# A minibinder against a cytoplasmic protein from Pseudomonadota

The target was a cytoplasmic protein from Pseudomonadota, or possibly one domain of it: MLRAAHRHSARHADEVKSSPLCGCFYCLEIFAPDEIAEWVDEDATALCPRCGVDAVIGEMSGYPVQNTAFLRAMHQEWF

The starting binder was a helical miniprotein of 85 residues: MEEKLRKLEEIFEKIRSGSLSREERKEAYREGKKLAKEIAEELLELLEENPEAEELKEDFEEEVEYMGFTAAMKFKKFYNELKKL

Computed backbone of the complex, before any changes:
Amino acid sequence: MLRAAHRHSARHADEVKSSPLCGCFYCLEIFAPDEIAEWVDEDATALCPRCGVDAVIGEMSGYPVQNTAFLRAMHQEWF
Amino acid sequence: MEEKLRKLEEIFEKIRSGSLSREERKEAYREGKKLAKEIAEELLELLEENPEAEELKEDFEEEVEYMGFTAAMKFKKFYNELKKL
């Protein structure tokens, strides 16, 4: 589950932009996709608007990005 | 290898620091991705050379498939585990 969810943290612009909310699994913040100001990988990958790390997952992925336990578990797995 | 890993950590800290302009952060990200690719290639070669590292190699190959700059932060952990073998 956590490895599969990580797949949704890169080259995901369409998914992120269509999501009601996004979560960052580095700083554990939740925000709307319109807060994202920086994109990399030919504008395909979002950088977190709070910490700058490429650790953003959108709700459209199907993962529970508003769940702090989910974000914390992702943080422990990847950091 | 250790020098490249140190440089990668320095790039990550620059991106996090908040001291970079957007353009500077994009360039640092690009630099970090290029270095991460070099590190991944070297690590895979080292893992293939060590028959005791088969399980560690399998874990690494799964991680590198989904590589963003975030995944590259695990490369030091893989290198440290390899050195224990």

Much of the site lay in the target's loops. Its Y26, V53 and F79 met F12 on the binder's first helix, while its E38, V40, D41, L47 and D54 faced the second. The target's helical residues R3, R7, E77 and W78 lay against the binder's third and fourth helices and the loop between them, and binder T70 sat against target F25, D54 and F79.

All structures and outcomes here were computed, and none was checked by experiment. Each design was made from, and compared with, the best one up to that point, called the parent sequence.

## Helix 2 and its neighbors along the target's loops

The first design paired R22->L in helix 2 with A71->T in helix 4, and was predicted to impair binding. Binder R22 had rested against target E38, and binder A71 against target W78. Leucine removed a positive charge beside an acid, while threonine put a branched, polar group next to the indole. The complex could no longer be modelled reliably, and either mutation might have been responsible.

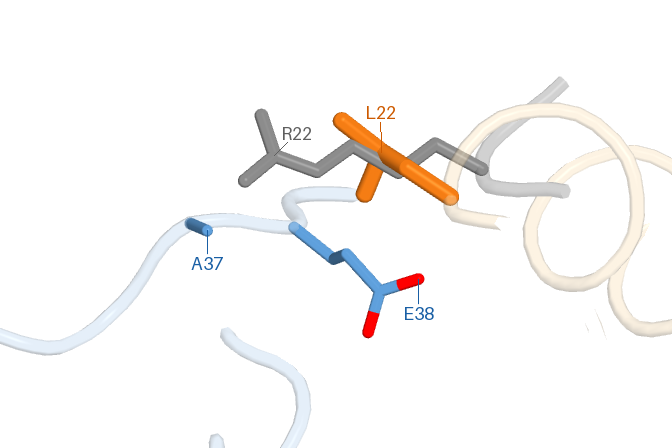
R22->L beside target A37 and E38, with the old side chain in gray, the new one in orange and the target's residues in blue. Here and below, any dashes link polar atoms that lie close in one sampled model; the description keeps to bonds found in a majority of the models.

Y29->H, in helix 2, gave a predicted gain and was carried forward. The tyrosine had lain against target V40 and D54, hydrogen bonding to the latter. Histidine still touched both, added target L47, and hydrogen bonded to the backbone of target G52 instead. Binder R25 also came against G52, although binder K33 now sat near the like charge of target R11. The smaller ring probably fitted closer to the loop, with a nitrogen well placed for its main chain.

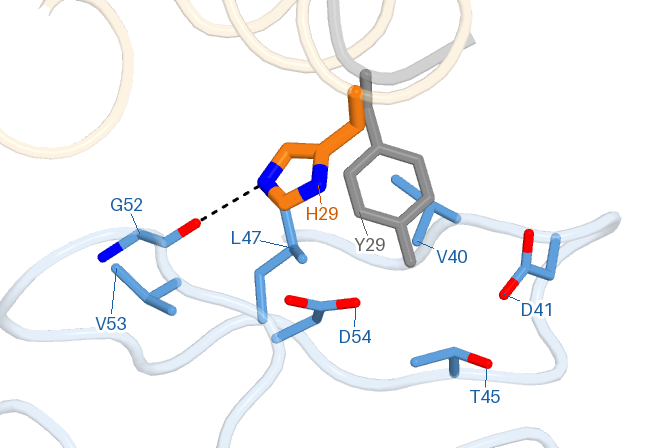
Y29->H among target V40, L47, G52 and D54.

Combining I15->M in helix 1 with H29->R was computed to be unfavorable. Binder I15 had only grazed target C51, G52 and V53, whereas H29 had supplied both packing and the G52 hydrogen bond. No dependable binding mode emerged. A long, flexible arginine may have been a poor substitute for the compact ring, but its effect could not be separated from the methionine's.

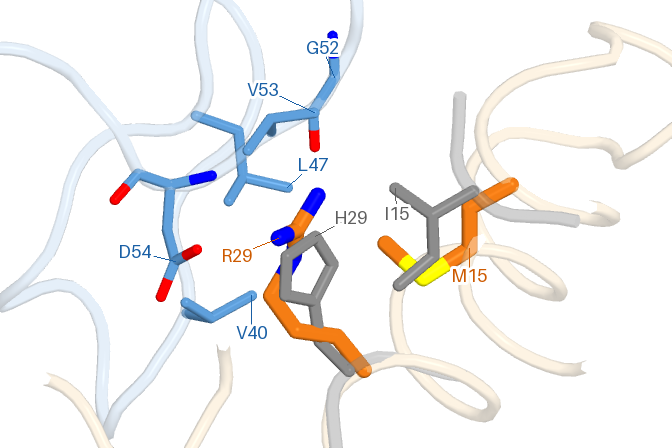
H29->R and I15->M overlaid on the parent's pose, with target V40, L47, G52, V53 and D54.

R25->W, in helix 2, brought a large predicted loss. The arginine had done two jobs, forming a salt bridge with target E38 and lying along target L47 and G52. Tryptophan could not supply the charge, and its rigid bulk may not have fitted the same space, though the binder's placement was too uncertain to show this.

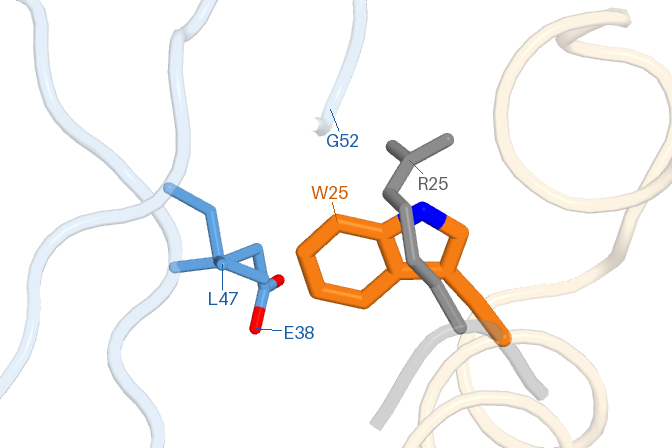
R25->W with target E38, L47 and G52.

## Around the target's aromatic residues

With E63->M in helix 3 and M73->V in helix 4, predicted binding was essentially unchanged, and the parent sequence stayed. Binder E63 had been in a mixed environment, touching target W78 and pairing with target R3, but also lying near the acidic target E77. Methionine kept only the W78 contact, so the lost attraction and the relieved repulsion may have cancelled. At binder position 73, valine met target F79 as methionine had.

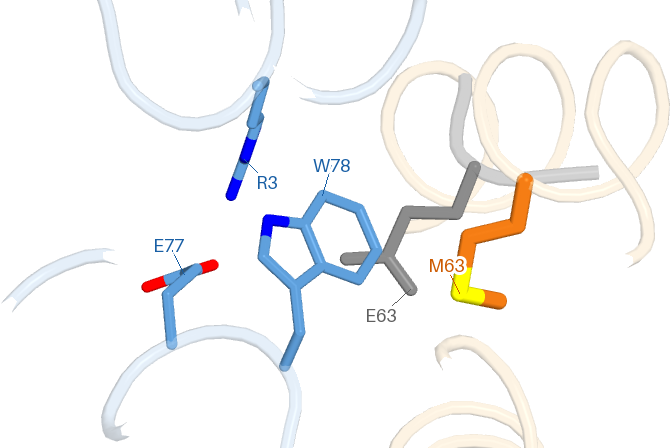
E63->M with target R3, E77 and W78.

The calculation disfavored F12->R in helix 1. The phenylalanine had nestled among target Y26, V53 and F79, whereas arginine merely brushed the two aromatic rings. Contacts appeared elsewhere, including binder I15 against target G52 and a hydrogen bond from binder R22 to the backbone of target A37, but they did not compensate. This hydrophobic patch apparently suited a ring better than a charged chain.

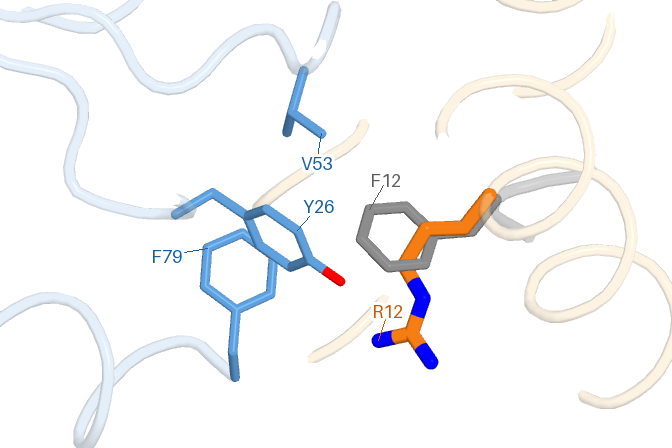
F12->R with target Y26, V53 and F79.

Introducing K33->Y in helix 2 together with E63->Y left expected affinity about where it was, and neither was kept. Binder K33 gave up its salt bridge to target D41 and its proximity to target R11; the tyrosine lay against target V40, D41 and D54 and hydrogen bonded to D54. Binder Y63 touched target R3 and W78 without the glutamate's charge interactions. Meanwhile binder T70 lost target F25, and binder K74 lost its salt bridge to target E77. The new packing seems to have roughly balanced these losses.

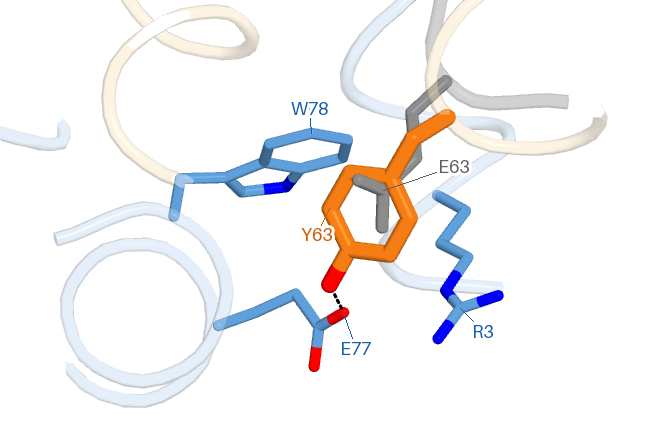
E63->Y with target R3, E77 and W78.

Two prolines, R22->P and T70->P, were predicted to improve binding, and both entered the parent sequence. Binder P22 touched target E38, as arginine had. In the parent, binder T70 had hydrogen bonded to target H6 and contacted F25, D54, A55 and F79; proline instead sat among the rings of target H6, F25, W78 and F79. Proline packs well against aromatic faces and is often tolerated near the start of a helix, as here in helix 4. That made position 70 a plausible source of the gain, although the two mutations came together.

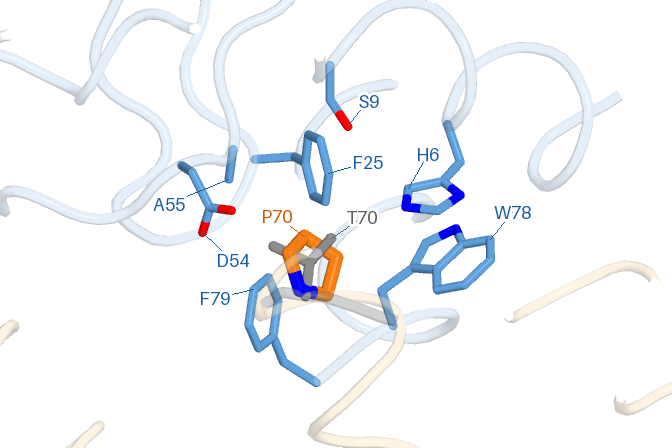
T70->P among target H6, F25, W78 and F79.

## Contacts along the target's G52 to D54 loop

The design carrying I15->A and R25->M was computed to be strongly unfavorable. Alanine lost the isoleucine's contact with target G52 and scarcely reached target C51. Methionine lost the arginine's salt bridge to target E38 and only skimmed L47 and G52. Binder P70 picked up target D54 and A55, but loosening two neighboring contacts on the same loop probably mattered more.

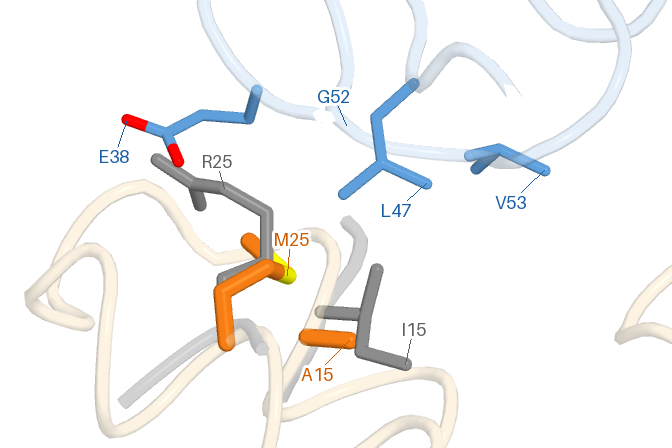
R25->M and I15->A with target E38, L47, G52 and V53.

K26->R, in helix 2, made no appreciable difference to predicted binding and was not retained. Lysine and arginine alike stayed at the fringe of target W39 and V40, so the exchange preserved the charge at a position with little to do at the interface.

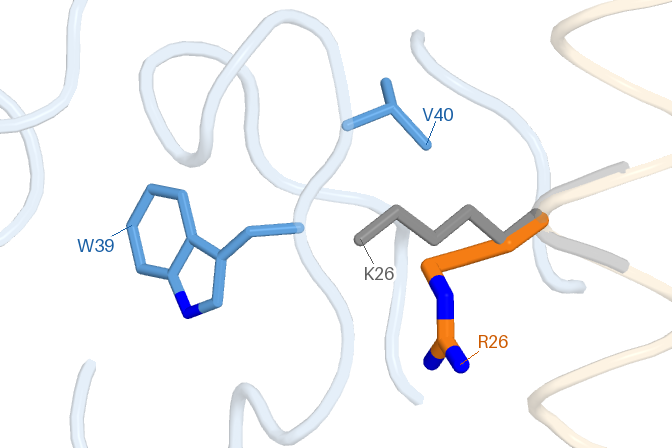
K26->R beside target W39 and V40.

H29->N was expected to reduce affinity. Asparagine still touched target V40, but lost L47, D54 and the hydrogen bond to the G52 backbone. Binder R25 also came away from target L47, and a new salt bridge from binder K33 to target D54 did not make up the difference. An amide can sometimes stand in for a histidine nitrogen, but here it seemed to lack the ring's reach and packing surface.

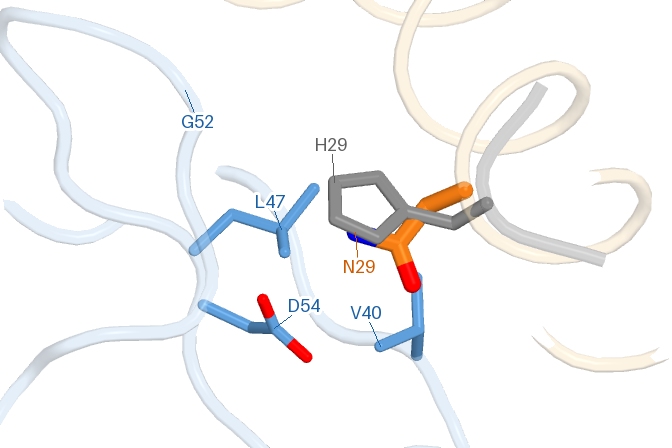
H29->N with target V40, L47, G52 and D54.

In helix 4, P70->L produced a large predicted loss. Leucine kept target H6, F25 and F79, but traded W78 for D54 and A55. Binder E63 also lost target W78, and binder F69 lost its backbone hydrogen bond to target D54, while binder E65 and Y66 gained polar contacts with target R7. The larger side chain may have shifted the start of the helix, disturbing contacts beyond its own.

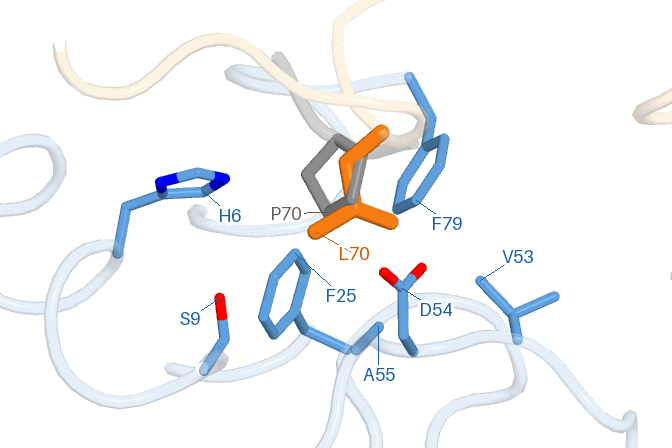
P70->L among target H6, F25, D54, A55 and F79.

H29->M was disfavored by the calculation. Methionine preserved the histidine's contacts with target V40, L47 and D54, and binder K33 gained a salt bridge to D54, but the hydrogen bond to the target's G52 backbone was gone. Tyrosine, asparagine and methionine had all lacked that bond and all fared worse than histidine, which suggested that filling the space was not sufficient.

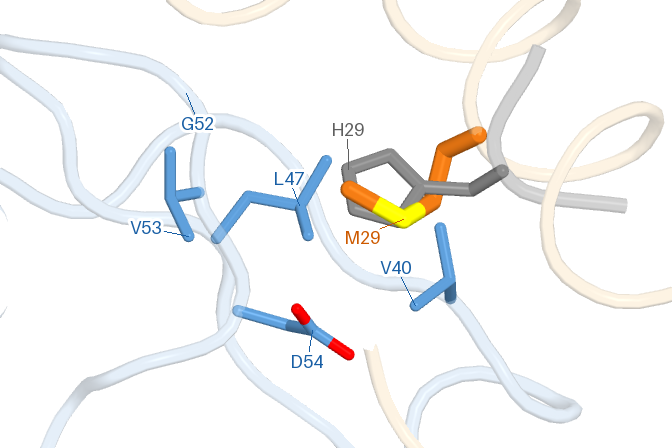
H29->M with target V40, L47, G52 and D54.

Together, H29->L and Y66->Q were predicted to impair binding severely. Leucine could not offer the histidine's hydrogen bond to target G52, and glutamine removed the ring, in the loop before helix 4, that had lain against target R7. The model did not settle on a trustworthy complex, so the new contacts and each mutation's share of the loss remained unknown.

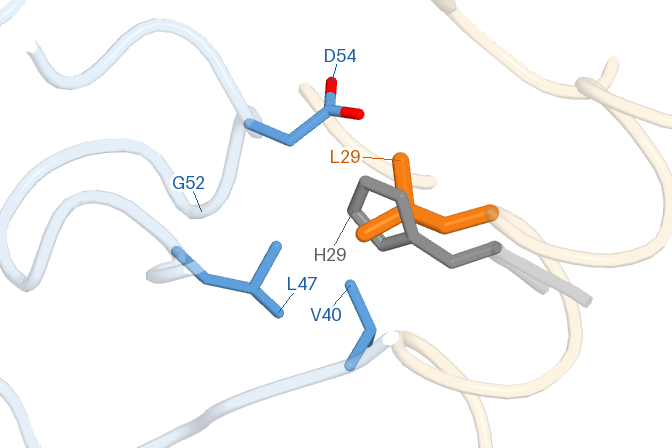
H29->L with target V40, L47, G52 and D54.

## Helices 1, 3 and 4, facing target G52, R3 and W78

The pair I15->R and D59->E was strongly disfavored by the calculation. Binder I15 had rested on target G52, and binder D59, in helix 3, had formed a salt bridge with target R3. Arginine brought a long, charged chain into a close contact with the loop, and was the more drastic chemical change. With no reliable docking arrangement to inspect, however, this design alone could not assign the cause.

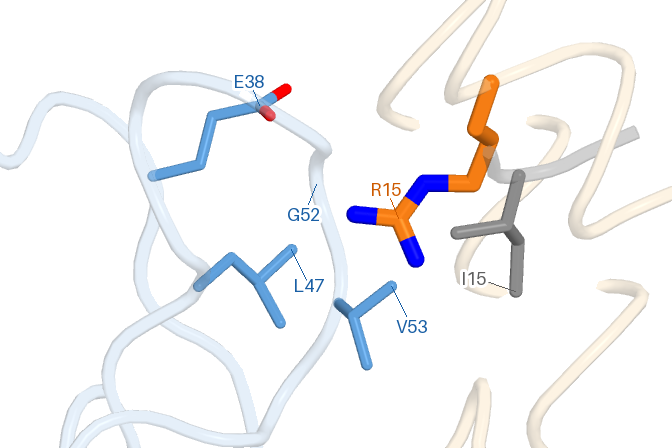
I15->R with target E38, L47, G52 and V53.

D59->E with E63->S gave a large predicted gain, and this design became the parent sequence. The longer acid at binder position 59 kept the salt bridge to target R3 and now also lay against that side chain. Binder S63 retained target W78, giving up both the glutamate's pairing with R3 and its repulsion from target E77. Binder P22 came away from target E38.

Removing the charge at position 63 had brought no net benefit in the methionine and tyrosine designs, so relief of repulsion was unlikely to be the whole explanation. A better reach to R3, a small side chain beside W78, or both may have contributed. The result also pointed to I15->R as the likelier problem in the preceding design.

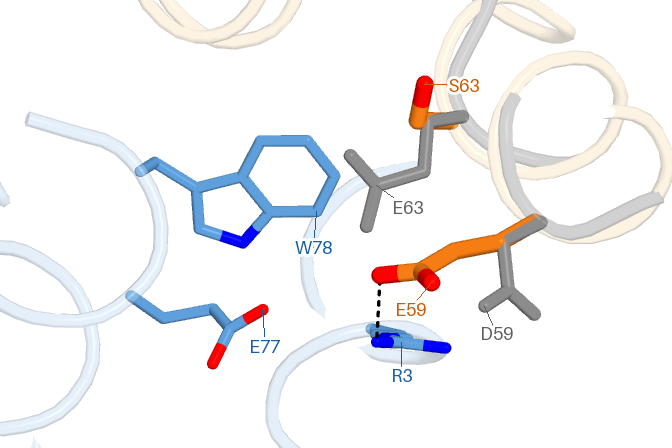
E63->S and D59->E with target R3, E77 and W78.

I15->V with K84->S was computed to be roughly neutral, leaving the parent sequence in place. Valine touched target V53 where isoleucine had touched G52, preserving a branched hydrophobic contact with the loop. Binder position 84, at the far end of helix 4, had no persistent contact with the target as either residue.

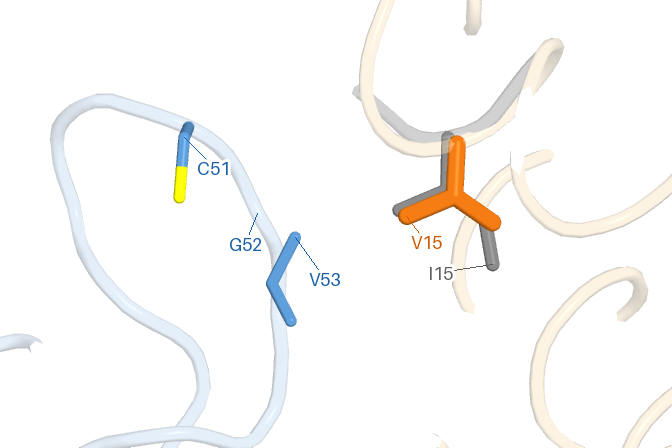
I15->V beside target C51, G52 and V53.

When I15->V was combined with L8->V, also in helix 1, the design was expected to reduce affinity sharply. Binder V15 touched target V53 as well as G52, and position 8 stayed off the interface. Elsewhere, binder E59 approached the like charge of target E77, while binder H29 gained target V53 and binder E65 paired with target R7. These contacts did not explain so large a loss. Since V15 had just been tolerated, L8->V was the suspect, perhaps through the binder's own packing.

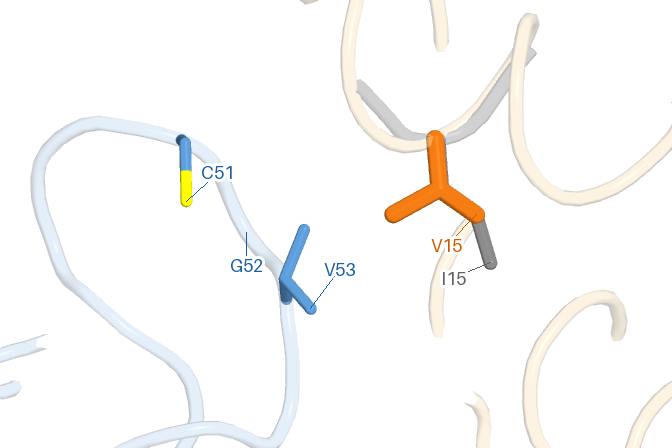
I15->V with target C51, G52 and V53.

A71->P and K74->F, both in helix 4, were computed to be highly unfavorable. Binder A71 had been in glancing contact with target H6 and W78, while binder K74 had paired with target E77 and lain along W78. The variant could not be placed on the target with any certainty. Phenylalanine necessarily gave up the salt bridge, and a second proline directly after P70 may have distorted the helix, but neither was tested alone.

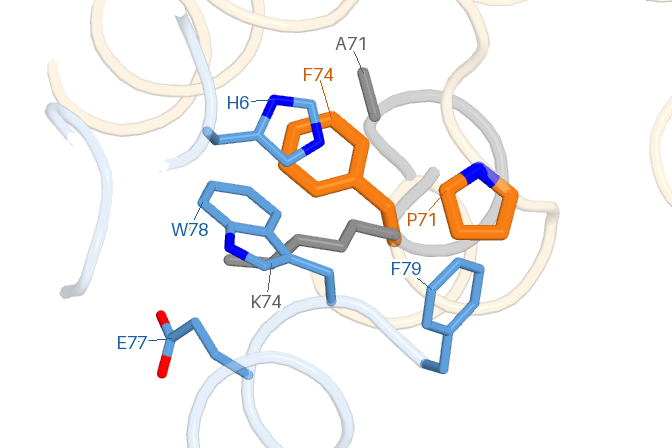
K74->F and A71->P with target H6, E77, W78 and F79.

## The whole interface

The best design carried Y29->H, R22->P, T70->P, D59->E and E63->S. Its interface was modelled with confidence and represented a large predicted gain over the start.

Its sequence was: MEEKLRKLEEIFEKIRSGSLSPEERKEAHREGKKLAKEIAEELLELLEENPEAEELKEEFEESVEYMGFPAAMKFKKFYNELKKL

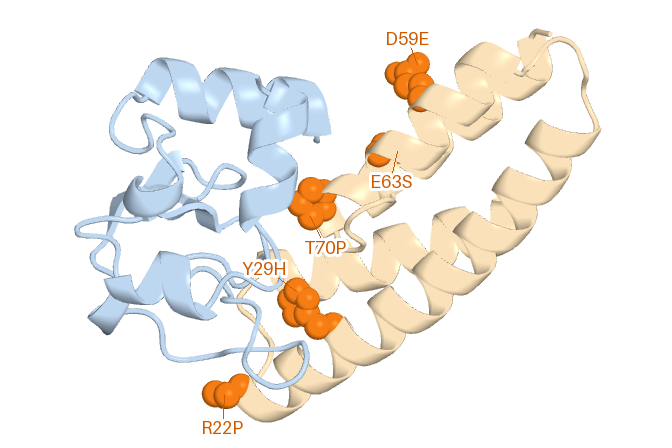
The final complex, with the target in pale blue, the binder in pale orange and the side chains that differ from the start as orange spheres.

Along the target's loops, the predictions favored an aromatic ring at binder position 12 against target Y26, V53 and F79, and a branched hydrophobic residue at 15 beside target G52 and V53. They favored arginine at binder position 25, pairing with target E38 while covering L47, and histidine at 29, combining packing with a hydrogen bond to the target's G52 backbone.

Across the rest of the site, the preferred binder had proline at 70 among target F25, W78 and F79, and glutamate at 59 reaching target R3 in combination with serine at 63. Several contacts present at the start were also there at the end, although none of these residues was mutated alone: binder R16 with target Y26, binder E62 with target R3, binder Y66 with target R7, the binder's F69 backbone with target D54, and binder K74 with target E77 and W78.

The predictions argued against arginine at binder position 12, tryptophan at 25, leucine at 70, and replacements at 29 that gave up the G52 hydrogen bond. On the weaker evidence of paired mutations, they also discouraged arginine or alanine at 15, methionine at 25, proline at 71 with phenylalanine at 74, and shortening L8, even though it made no lasting contact with the target.